Antibody mutations against ribonuclease VapC

The target is bacterial ribonuclease VapC: MILRFLLDTNIVSAPVSIRPDPEIVRRIEQHAHECAIGAPVWHELVYGCRRLPRGRRRTALEAYLEEVVRASFPILAYDEAAAAWHGAERARLEELGAAAPYVDGQIAAIARTKGLTLVTANTKDFTRFSELDVEDWSRRRRR

The starting antibody Fv, numbered sequentially along each chain: VH: QVQLVQSGAEVKKPGASVKVSCKAFTYFFGLHNIHWVRQAPGQGLEWVGWINPVSGKTNYAQKFQGRVTMTRDTSISTAYMELSRLRSDDTAVYYCARAHGWFTGLDIWGQGTMVTVSS VL: DIQMTQSPSSVSASVGDRVTIACRASESIDDYLNWYQQRPGKAPQLLIYAADSLESGVPSRFSGSGSGTDFTLTINSLQPEDFATYYCQQYYSTPYTFGGGTKLEIK

Modelled complex:
């Protein structure tokens, strides 16, 4: 099966949100075999989990990360090709006064250099990366 | 569209075992736990337990501990609940169900499987 | 185990009425509470999760409120299809216990 989608943190974590968007969850279930996450997203998930106090939410997130995310989605590296593209793109955006948060640039670079569509609820945050295909799987999406 | 389809009605004698199946029609069986809930005739809903389809981990209500076994076969997207040492008060409709999120309610239910335990 | 107590056990009402159903937990469950509707001979259907979040496709005449131990389901302007049994369920800790149910009957 060929990968098509790279999921942003808020998308891949939707099943463990208190009030998940049901369209996001449906789309993850529909496309699961075509989805990956980037290592920067895995970092954010592990960090978010470990900084929670011990309790019900942390236990559930630990289980979701191990039993669903790690078991079911490839975790793509921020590799040499992504780093090279990101470095060049970051320099151009800085010259244009349009610098992006560093982690957003890493996620964009992984999606772009692997030929994947980035799935995020924050599509406006990624419009500066003009050669990047971006989708919003939320029910708030307006076609 | 996720759909859960259960095996047909069963009639059993006290002391026997029953194994109910729940087939999920989905592209990805492993996103959510499968829960089992029963309802005796004219009575309320009673949670039996859940199984995680990926890991095979289970959680059973104390009342059923030692008599219930939940399993799954991921190759055919099917969960199973086996209840042993049946008694007449195990007569109930047994439902499988799942949620669309780990903290949400059970939004997808099977049609139910009537299990009748009689001498 | 967390005990869930529903009241009333039954209620008679007319189309167009406003009905309120209560659910009490034996200990705090924060907002980890679901409401289900069950028609005779059918599987339950989720109405509300997280105490007040309306499930997709559920009419807006249904609403939920509460947190901690005391919760309420409200049905505004009852419709003929609303005559069913209603269950609350906590999902704070296993076993995920249900209330005893409230049967809503047409007057």
């Amino acid at each position: 099966m060929i990968l098509r989608f790279l999921l942003d943190t808020n998308i891949v974590s939707a099943p463990v949100s208190i009030r998940p968007d049901p369209e996001i969850v449906r789309r993850i279930e529909q496309h699961a075999h075509e989805c990956a996450i980037g290592a920067p997203v895995w970092h954010e998930l592990v960090y978010g989990c470990r900084r929670l106090p011990r309790g019900r939410r942390r236990t559930a997130l630990e289980a979701y990360l191990e039993e669903v995310v790690r078991a079911s989605f490839p975790i793509l590296a921020y590799d040499e090709a992504a780093a090279a593209w990101h470095g060049a793109e970051r320099a151009r955006l800085e010259e244009l006064g349009a610098a992006a948060p560093y982690v957003d640039g890493q996620i964009a670079a992984i999606a772009r250099t692997k030929g994947l569509t980035l799935v995020t609820a924050n599509t406006k945050d990624f419009t500066r990366f003009s050669e990047l295909d971006v989708e919003d799987w939320s029910r708030r999406r307006r076609r | 569209q996720v759909q859960l389809v259960q095996s047909g009605a069963e009639v059993k004698k006290p002391g026997a075992s029953v194994k109910v199946s729940c087939k999920a029609f989905t592209y990805f069986f492993g996103l959510h736990n499968i829960h089992w809930v029963r309802q005796a005739p004219g009575q309320g809903l009673e949670w039996v337990g859940w199984i995680n389809p990926v890991s095979g981990k289970t959680n059973y209500a104390q009342k059923f501990q030692g008599r219930v076994t939940m399993t799954r076969d991921t190759s055919i997207s099917t969960a199973y609940m086996e209840l042993s040492r049946l008694r007449s008060d195990d007569t109930a409709v047994y439902y499988c169900a799942r949620a669309h999120g780990w903290f949400t309610g059970l939004d997808i239910w099977g049609q139910g499987t009537m299990v009748t335990v009689s001498s | 185990d967390i005990q869930m107590t529903q009241s009333p056990s039954s209620v008679s009402a007319s189309v167009g009425d406003r009905v309120t159903i209560a659910c009490r937990a034996s200990e705090s469950i924060d907002d980890y509470l679901n409401w289900y509707q069950q028609r005779p001979g059918k599987a339950p259907q989720l109405l509300i999760y997280a105490a007040d979040s309306l499930e997709s496709g559920v009419p807006s005449r249904f609403s939920g409120s509460g947190s901690g131990t005391d919760f309420t389901l409200t049905i505004n302007s009852l419709q003929p299809e609303d005559f069913a049994t209603y269950y609350c369920q906590q999902y704070y800790s296993t076993p995920y216990t249900f209330g005893g149910g409230t049967k809503l009957e047409i007057k």

None of these binders has been made or tested; their structures and binding outcomes are all computed predictions.

Step 1. Heavy-chain F28 rests against target E29, A32, V68 and S72. Does F28→D strengthen binding? Result: No, predicted binding gets far weaker, and no reliable pose emerges. Aspartate probably fails because it replaces a buried ring with a negative charge beside target E29. The starting design remains the reference, the best so far.

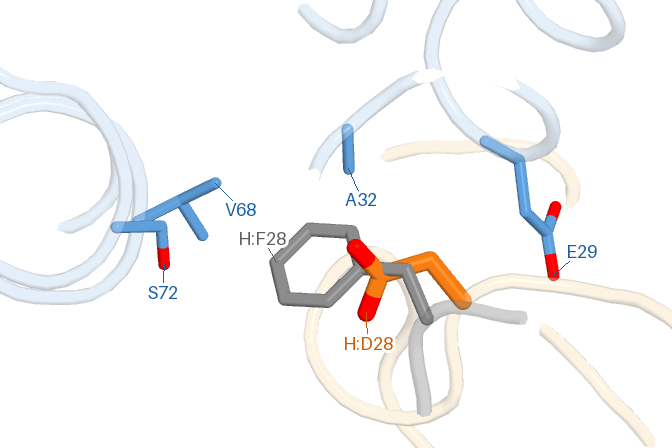
Heavy-chain F28→D overlaid on the reference pose, with the old side chain gray, the new one orange and target E29, A32, V68 and S72 blue. Only one of the repeated predictions is pictured each time, with dashes for its possible hydrogen bonds; the text counts only contacts that most of the models share.

Step 2. Heavy-chain T26 hydrogen-bonds to target E29, while heavy-chain F103 contacts target V16, I18, R56, R57 and A60. What happens to binding with T26→G and F103→W together? Result: It likely drops sharply. The antibody cannot be placed with confidence; a lost hydrogen bond, an oversized ring or both could be responsible.

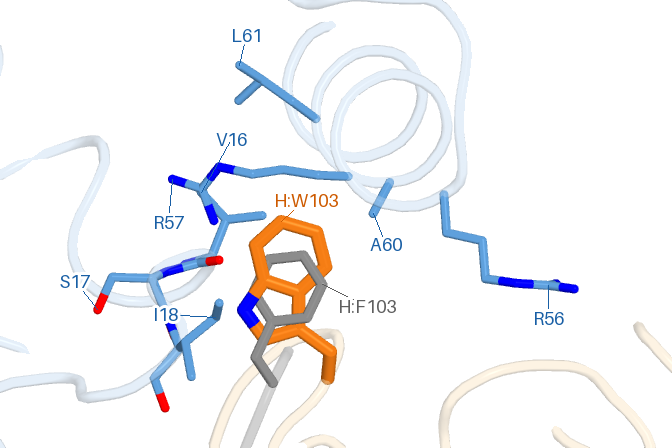
Heavy-chain F103→W among target V16, I18, R56, R57 and A60.

Step 3. Imagine changing both of those interface phenylalanines, with heavy-chain F28→N and F103→W. How would affinity compare? Result: Predicted affinity is far lower than the reference's, with no dependable pose. Asparagine may sacrifice nonpolar packing and tryptophan may crowd its site, but their effects cannot be separated.

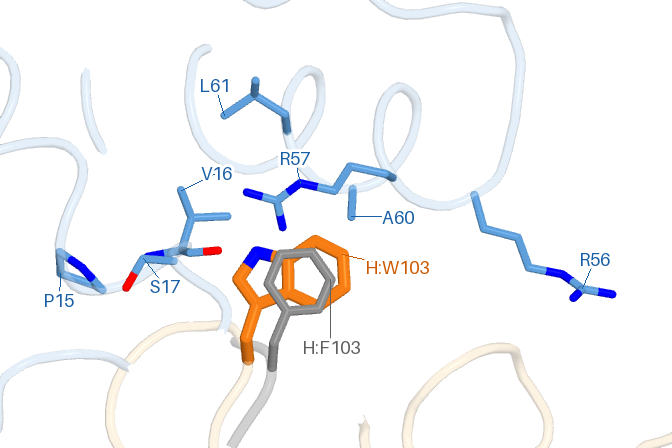
Heavy-chain F103→W near target P15, V16, R56, R57 and A60.

Step 4. Light-chain Y32 lies against target I18 and R56, and heavy-chain T26 bonds to target E29. What's the likely effect of light-chain Y32→W with heavy-chain T26→M? Result: Likely a loss in binding. The pose is uncertain. Methionine cannot replace threonine's hydroxyl and tryptophan adds bulk, so either could contribute.

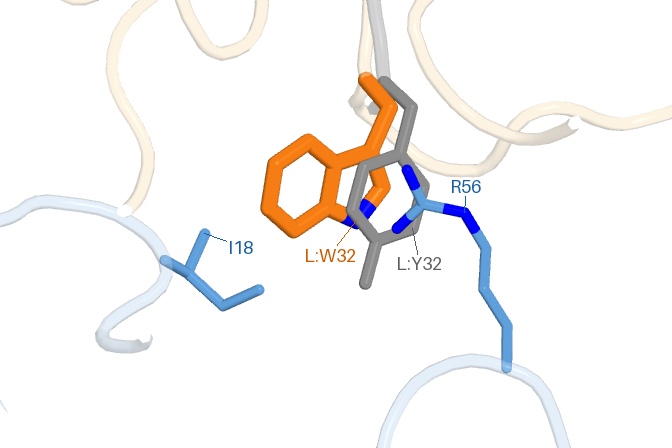
Light-chain Y32→W overlaid on the reference pose, beside target I18 and R56.

Step 5. Heavy-chain Y27 touches target Q30, and light-chain Y32 still meets target I18 and R56. Would you expect Y27→P with Y32→D to destabilise the complex? Result: No, the complex is predicted to be greatly stabilised, and this variant becomes the reference. Heavy-chain P27 contacts target E29 and Q30, while light-chain D32 forms a salt bridge with target R56. That arginine loses its packing against heavy-chain F103 and its hydrogen bonds to the backbone of light-chain Y91 and Y92. The charge pair may outweigh those losses, and proline may stiffen its loop, but this step isolates neither.

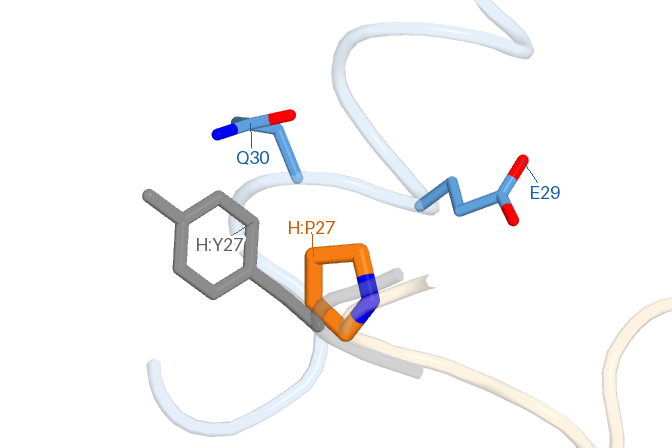
Heavy-chain Y27→P beside target E29 and Q30.

Step 6. Heavy-chain H32 only grazes target V25 and E29. Evaluate H32→F: better binder, worse binder, or equivalent? Result: A better predicted binder, so the mutation is kept. The phenylalanine settles against target P15 and V25, nonpolar residues that presumably suit it better than they suit histidine.

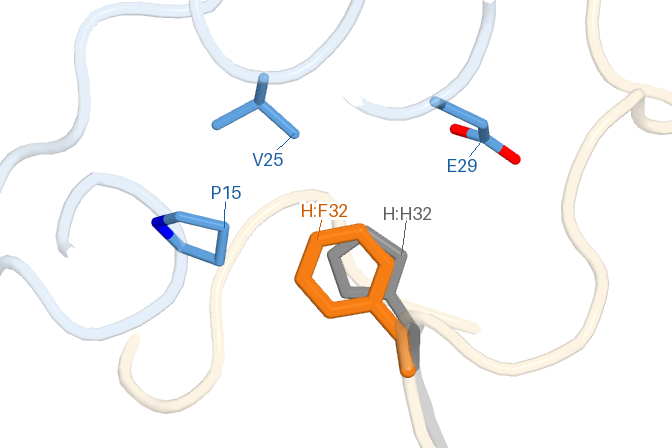
Heavy-chain H32→F with target P15, V25 and E29.

Step 7. Heavy-chain F103 sits among target V16, I18, R56, R57 and A60. Does F103→Y strengthen binding? Result: No, modelled binding gets weaker. Tyrosine hydrogen-bonds to the backbone of target R57 but lacks packing against I18 and R56. Heavy-chain P27 and L31 also lose contact with target E29 and P15, respectively. Accommodating the hydroxyl seems to cost more than its bond returns.

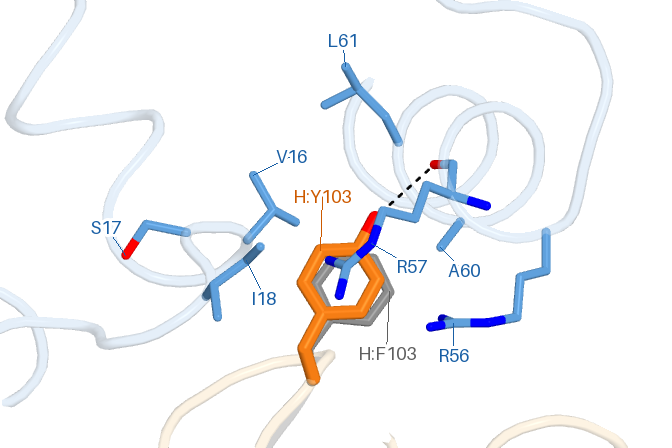
Heavy-chain F103→Y among target V16, I18, R56, R57 and A60.

Step 8. Heavy-chain L31 nestles against target P15, I28 and E29, and light-chain Y92 leans on target R56. What happens to binding with L31→T and Y92→L? Result: It likely falls steeply. Light-chain L92 still meets target R56, but heavy-chain T31 now touches target P15 and Y64. Heavy-chain T26, P27 and F28 all let go of target E29, while heavy-chain F29 moves onto target I28, E29 and A32. This rearrangement suggests a disturbed CDR-H1 loop, though the light-chain mutation may also matter.

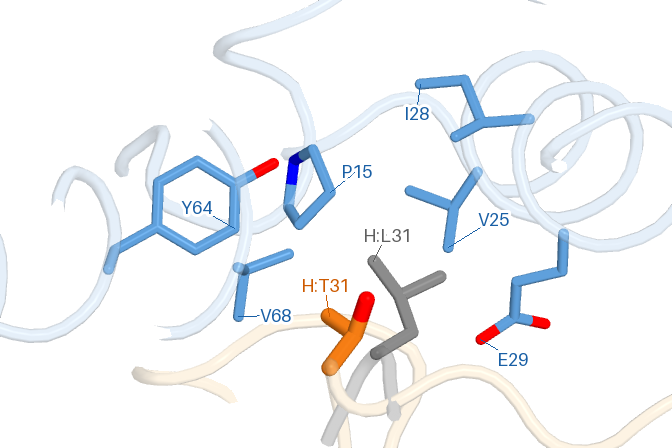
Heavy-chain L31→T near target P15, I28, E29 and Y64.

Step 9. Imagine a binder differing from the reference only at that same leucine, by heavy-chain L31→I. How would its affinity compare? Result: Lower predicted affinity. Isoleucine keeps target P15 and E29 but misses I28, while heavy-chain F28 picks up target H33. Since the two side chains are isomers, shape apparently matters as well as hydrophobicity.

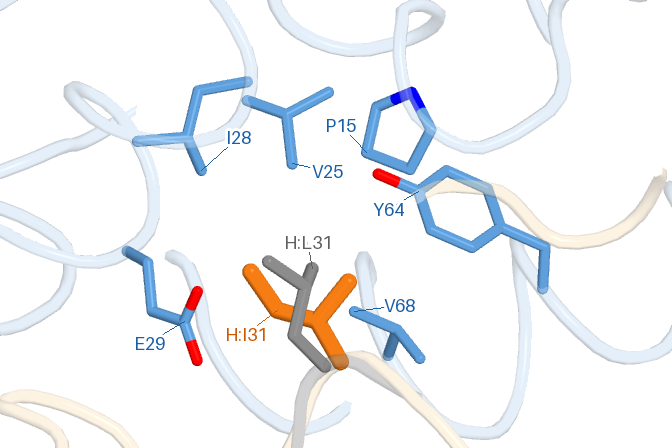
Heavy-chain L31→I near target P15, I28 and E29.

Step 10. Heavy-chain H100 only brushes target P20 and V25. What's the likely effect of H100→V? Result: Likely no real change, and the reference keeps histidine. Valine makes equally faint contact with the same residues, suggesting that this side chain contributes little.

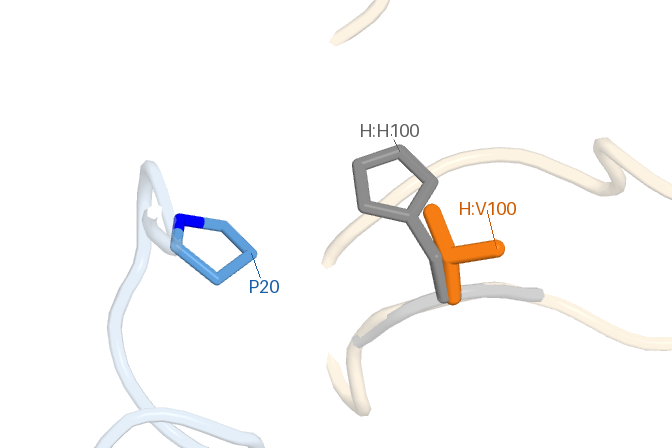
Heavy-chain H100→V beside target P20.

Step 11. Return to heavy-chain L31, tucked against target P15, I28 and E29. Would you expect L31→H to destabilise the complex? Result: Yes, the predicted destabilisation is large. Histidine lies against target E67 and V68 instead. As in step 8, heavy-chain T26, P27 and F28 release target E29, and heavy-chain F29 moves in. A polar residue here seems unable to anchor the loop as leucine does.

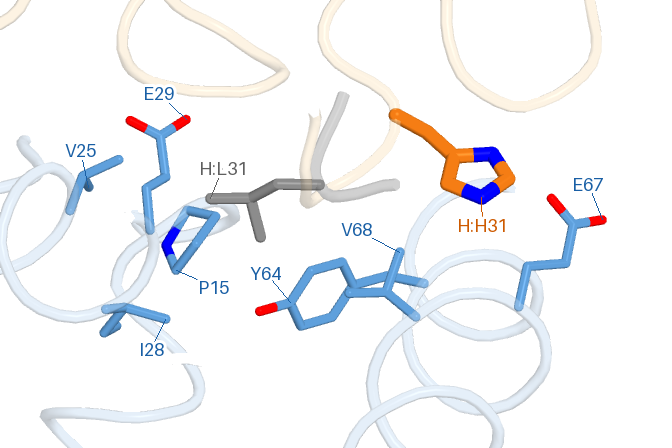
Heavy-chain L31→H with target P15, I28, E29, E67 and V68.

Step 12. Heavy-chain T104 rests on target P20. Evaluate T104→W: better, worse, or equivalent? Result: A far worse predicted binder. Tryptophan still touches P20, but light-chain Y49 loses its contact with target R19. The large ring may crowd the neighbouring light chain, although the contacts alone hardly explain so large a drop.

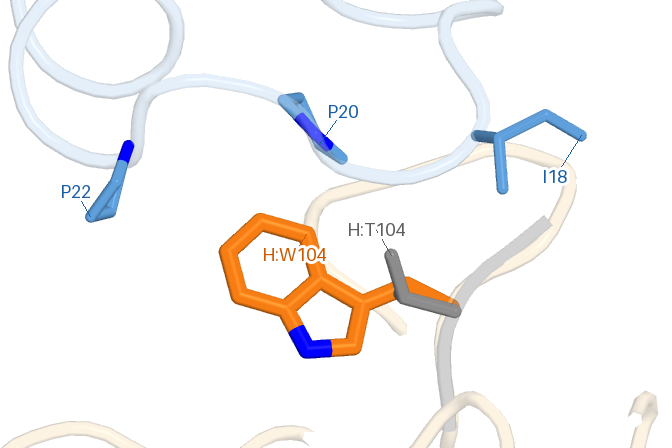
Heavy-chain T104→W near target I18, P20 and P22.

Step 13. Heavy-chain W102 fits among target P15, V16, A63 and Y64, and shares a backbone-to-backbone hydrogen bond with P15. Does W102→E strengthen binding? Result: No, computed binding gets much weaker. Glutamate merely skims target A60, the pose shifts, and heavy-chain P27 loses target E29. A charged side chain probably cannot replace an aromatic anchor in this largely nonpolar site.

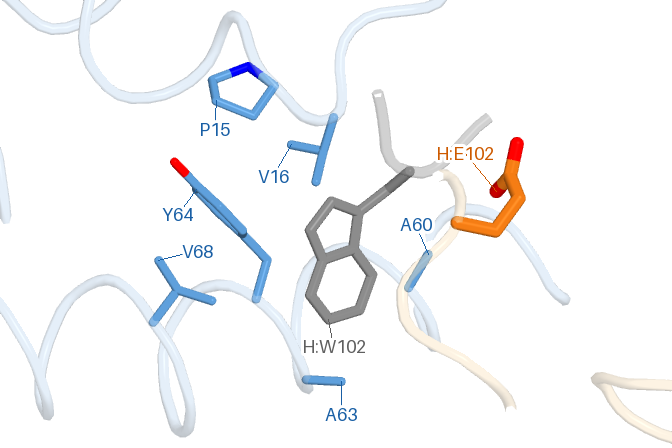
Heavy-chain W102→E among target P15, V16, A60, A63 and Y64.

Step 14. Heavy-chain N52 hydrogen-bonds to target E67. What happens to binding in the N52→R variant? Result: It likely goes up, and the mutation joins the reference. Arginine lies along E67 and forms a salt bridge with it, while heavy-chain F28 gains contact with target I28 and F73. Charge pairing and closer packing plausibly explain the gain.

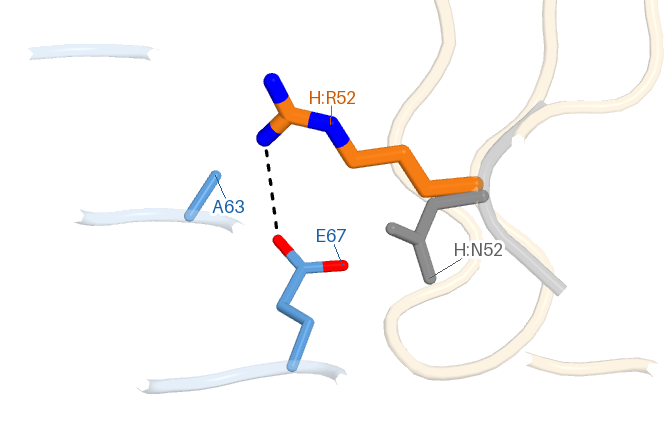
Heavy-chain N52→R beside target A63 and E67.

Step 15. Heavy-chain P27 touches target E29 and Q30. Imagine restoring tyrosine with P27→Y alone. How would affinity compare? Result: Predicted affinity is roughly unchanged, so proline stays. Tyrosine contacts target Q30, and a backbone hydrogen bond links it to target H33. This tolerance suggests that light-chain Y32→D supplies most of the gain in step 5, though the surrounding design has since changed.

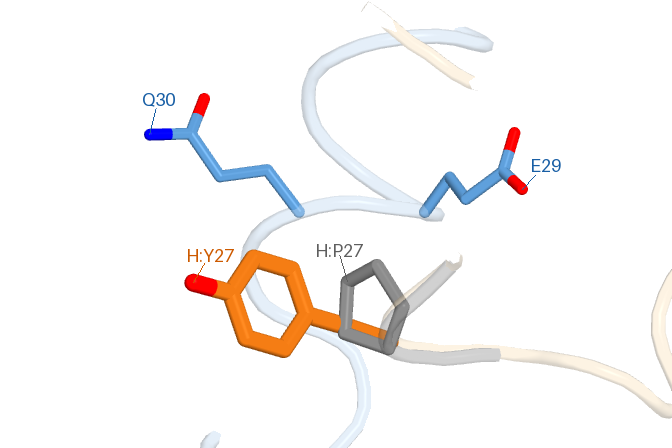
Heavy-chain P27→Y beside target E29 and Q30.

The best design overall comes from step 14 and is predicted to bind far better than the start. It carries heavy-chain Y27→P, H32→F and N52→R, with light-chain Y32→D: VH: QVQLVQSGAEVKKPGASVKVSCKAFTPFFGLFNIHWVRQAPGQGLEWVGWIRPVSGKTNYAQKFQGRVTMTRDTSISTAYMELSRLRSDDTAVYYCARAHGWFTGLDIWGQGTMVTVSS VL: DIQMTQSPSSVSASVGDRVTIACRASESIDDDLNWYQQRPGKAPQLLIYAADSLESGVPSRFSGSGSGTDFTLTINSLQPEDFATYYCQQYYSTPYTFGGGTKLEIK

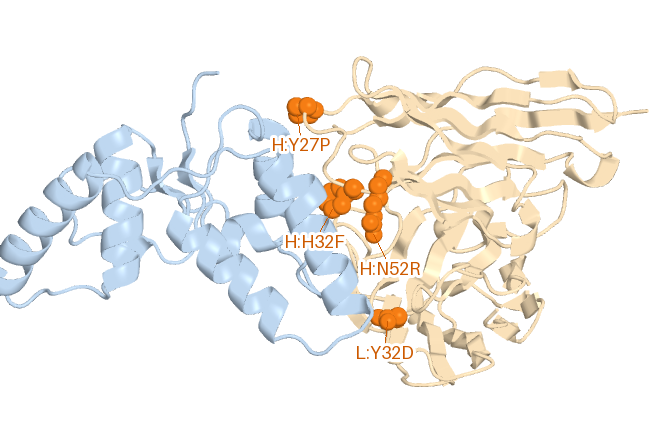
The final complex, with the target pale blue, the binder pale orange and side chains that differ from the start as orange spheres.

So what does VapC want from a binder? The predictions favor closely fitted nonpolar side chains on the heavy chain: F28 against the helical surface around target I28 and V68, L31 and F32 near target P15, W102 between target P15 and Y64, and F103 by target V16 and A60.

They also favor complementary charges, with light-chain D32 facing target R56 and heavy-chain R52 facing target E67. The modelled interface further pairs heavy-chain R98 with target E29 and light-chain D52 with target R19, though no step tests these.

Heavy-chain positions 27 and 100 tolerate the alternatives tried. Elsewhere on that chain, the predictions argue against polar or charged replacements at 28, 31 and 102, altered branching at 31, rings larger than phenylalanine's at 103, and bulk at 104.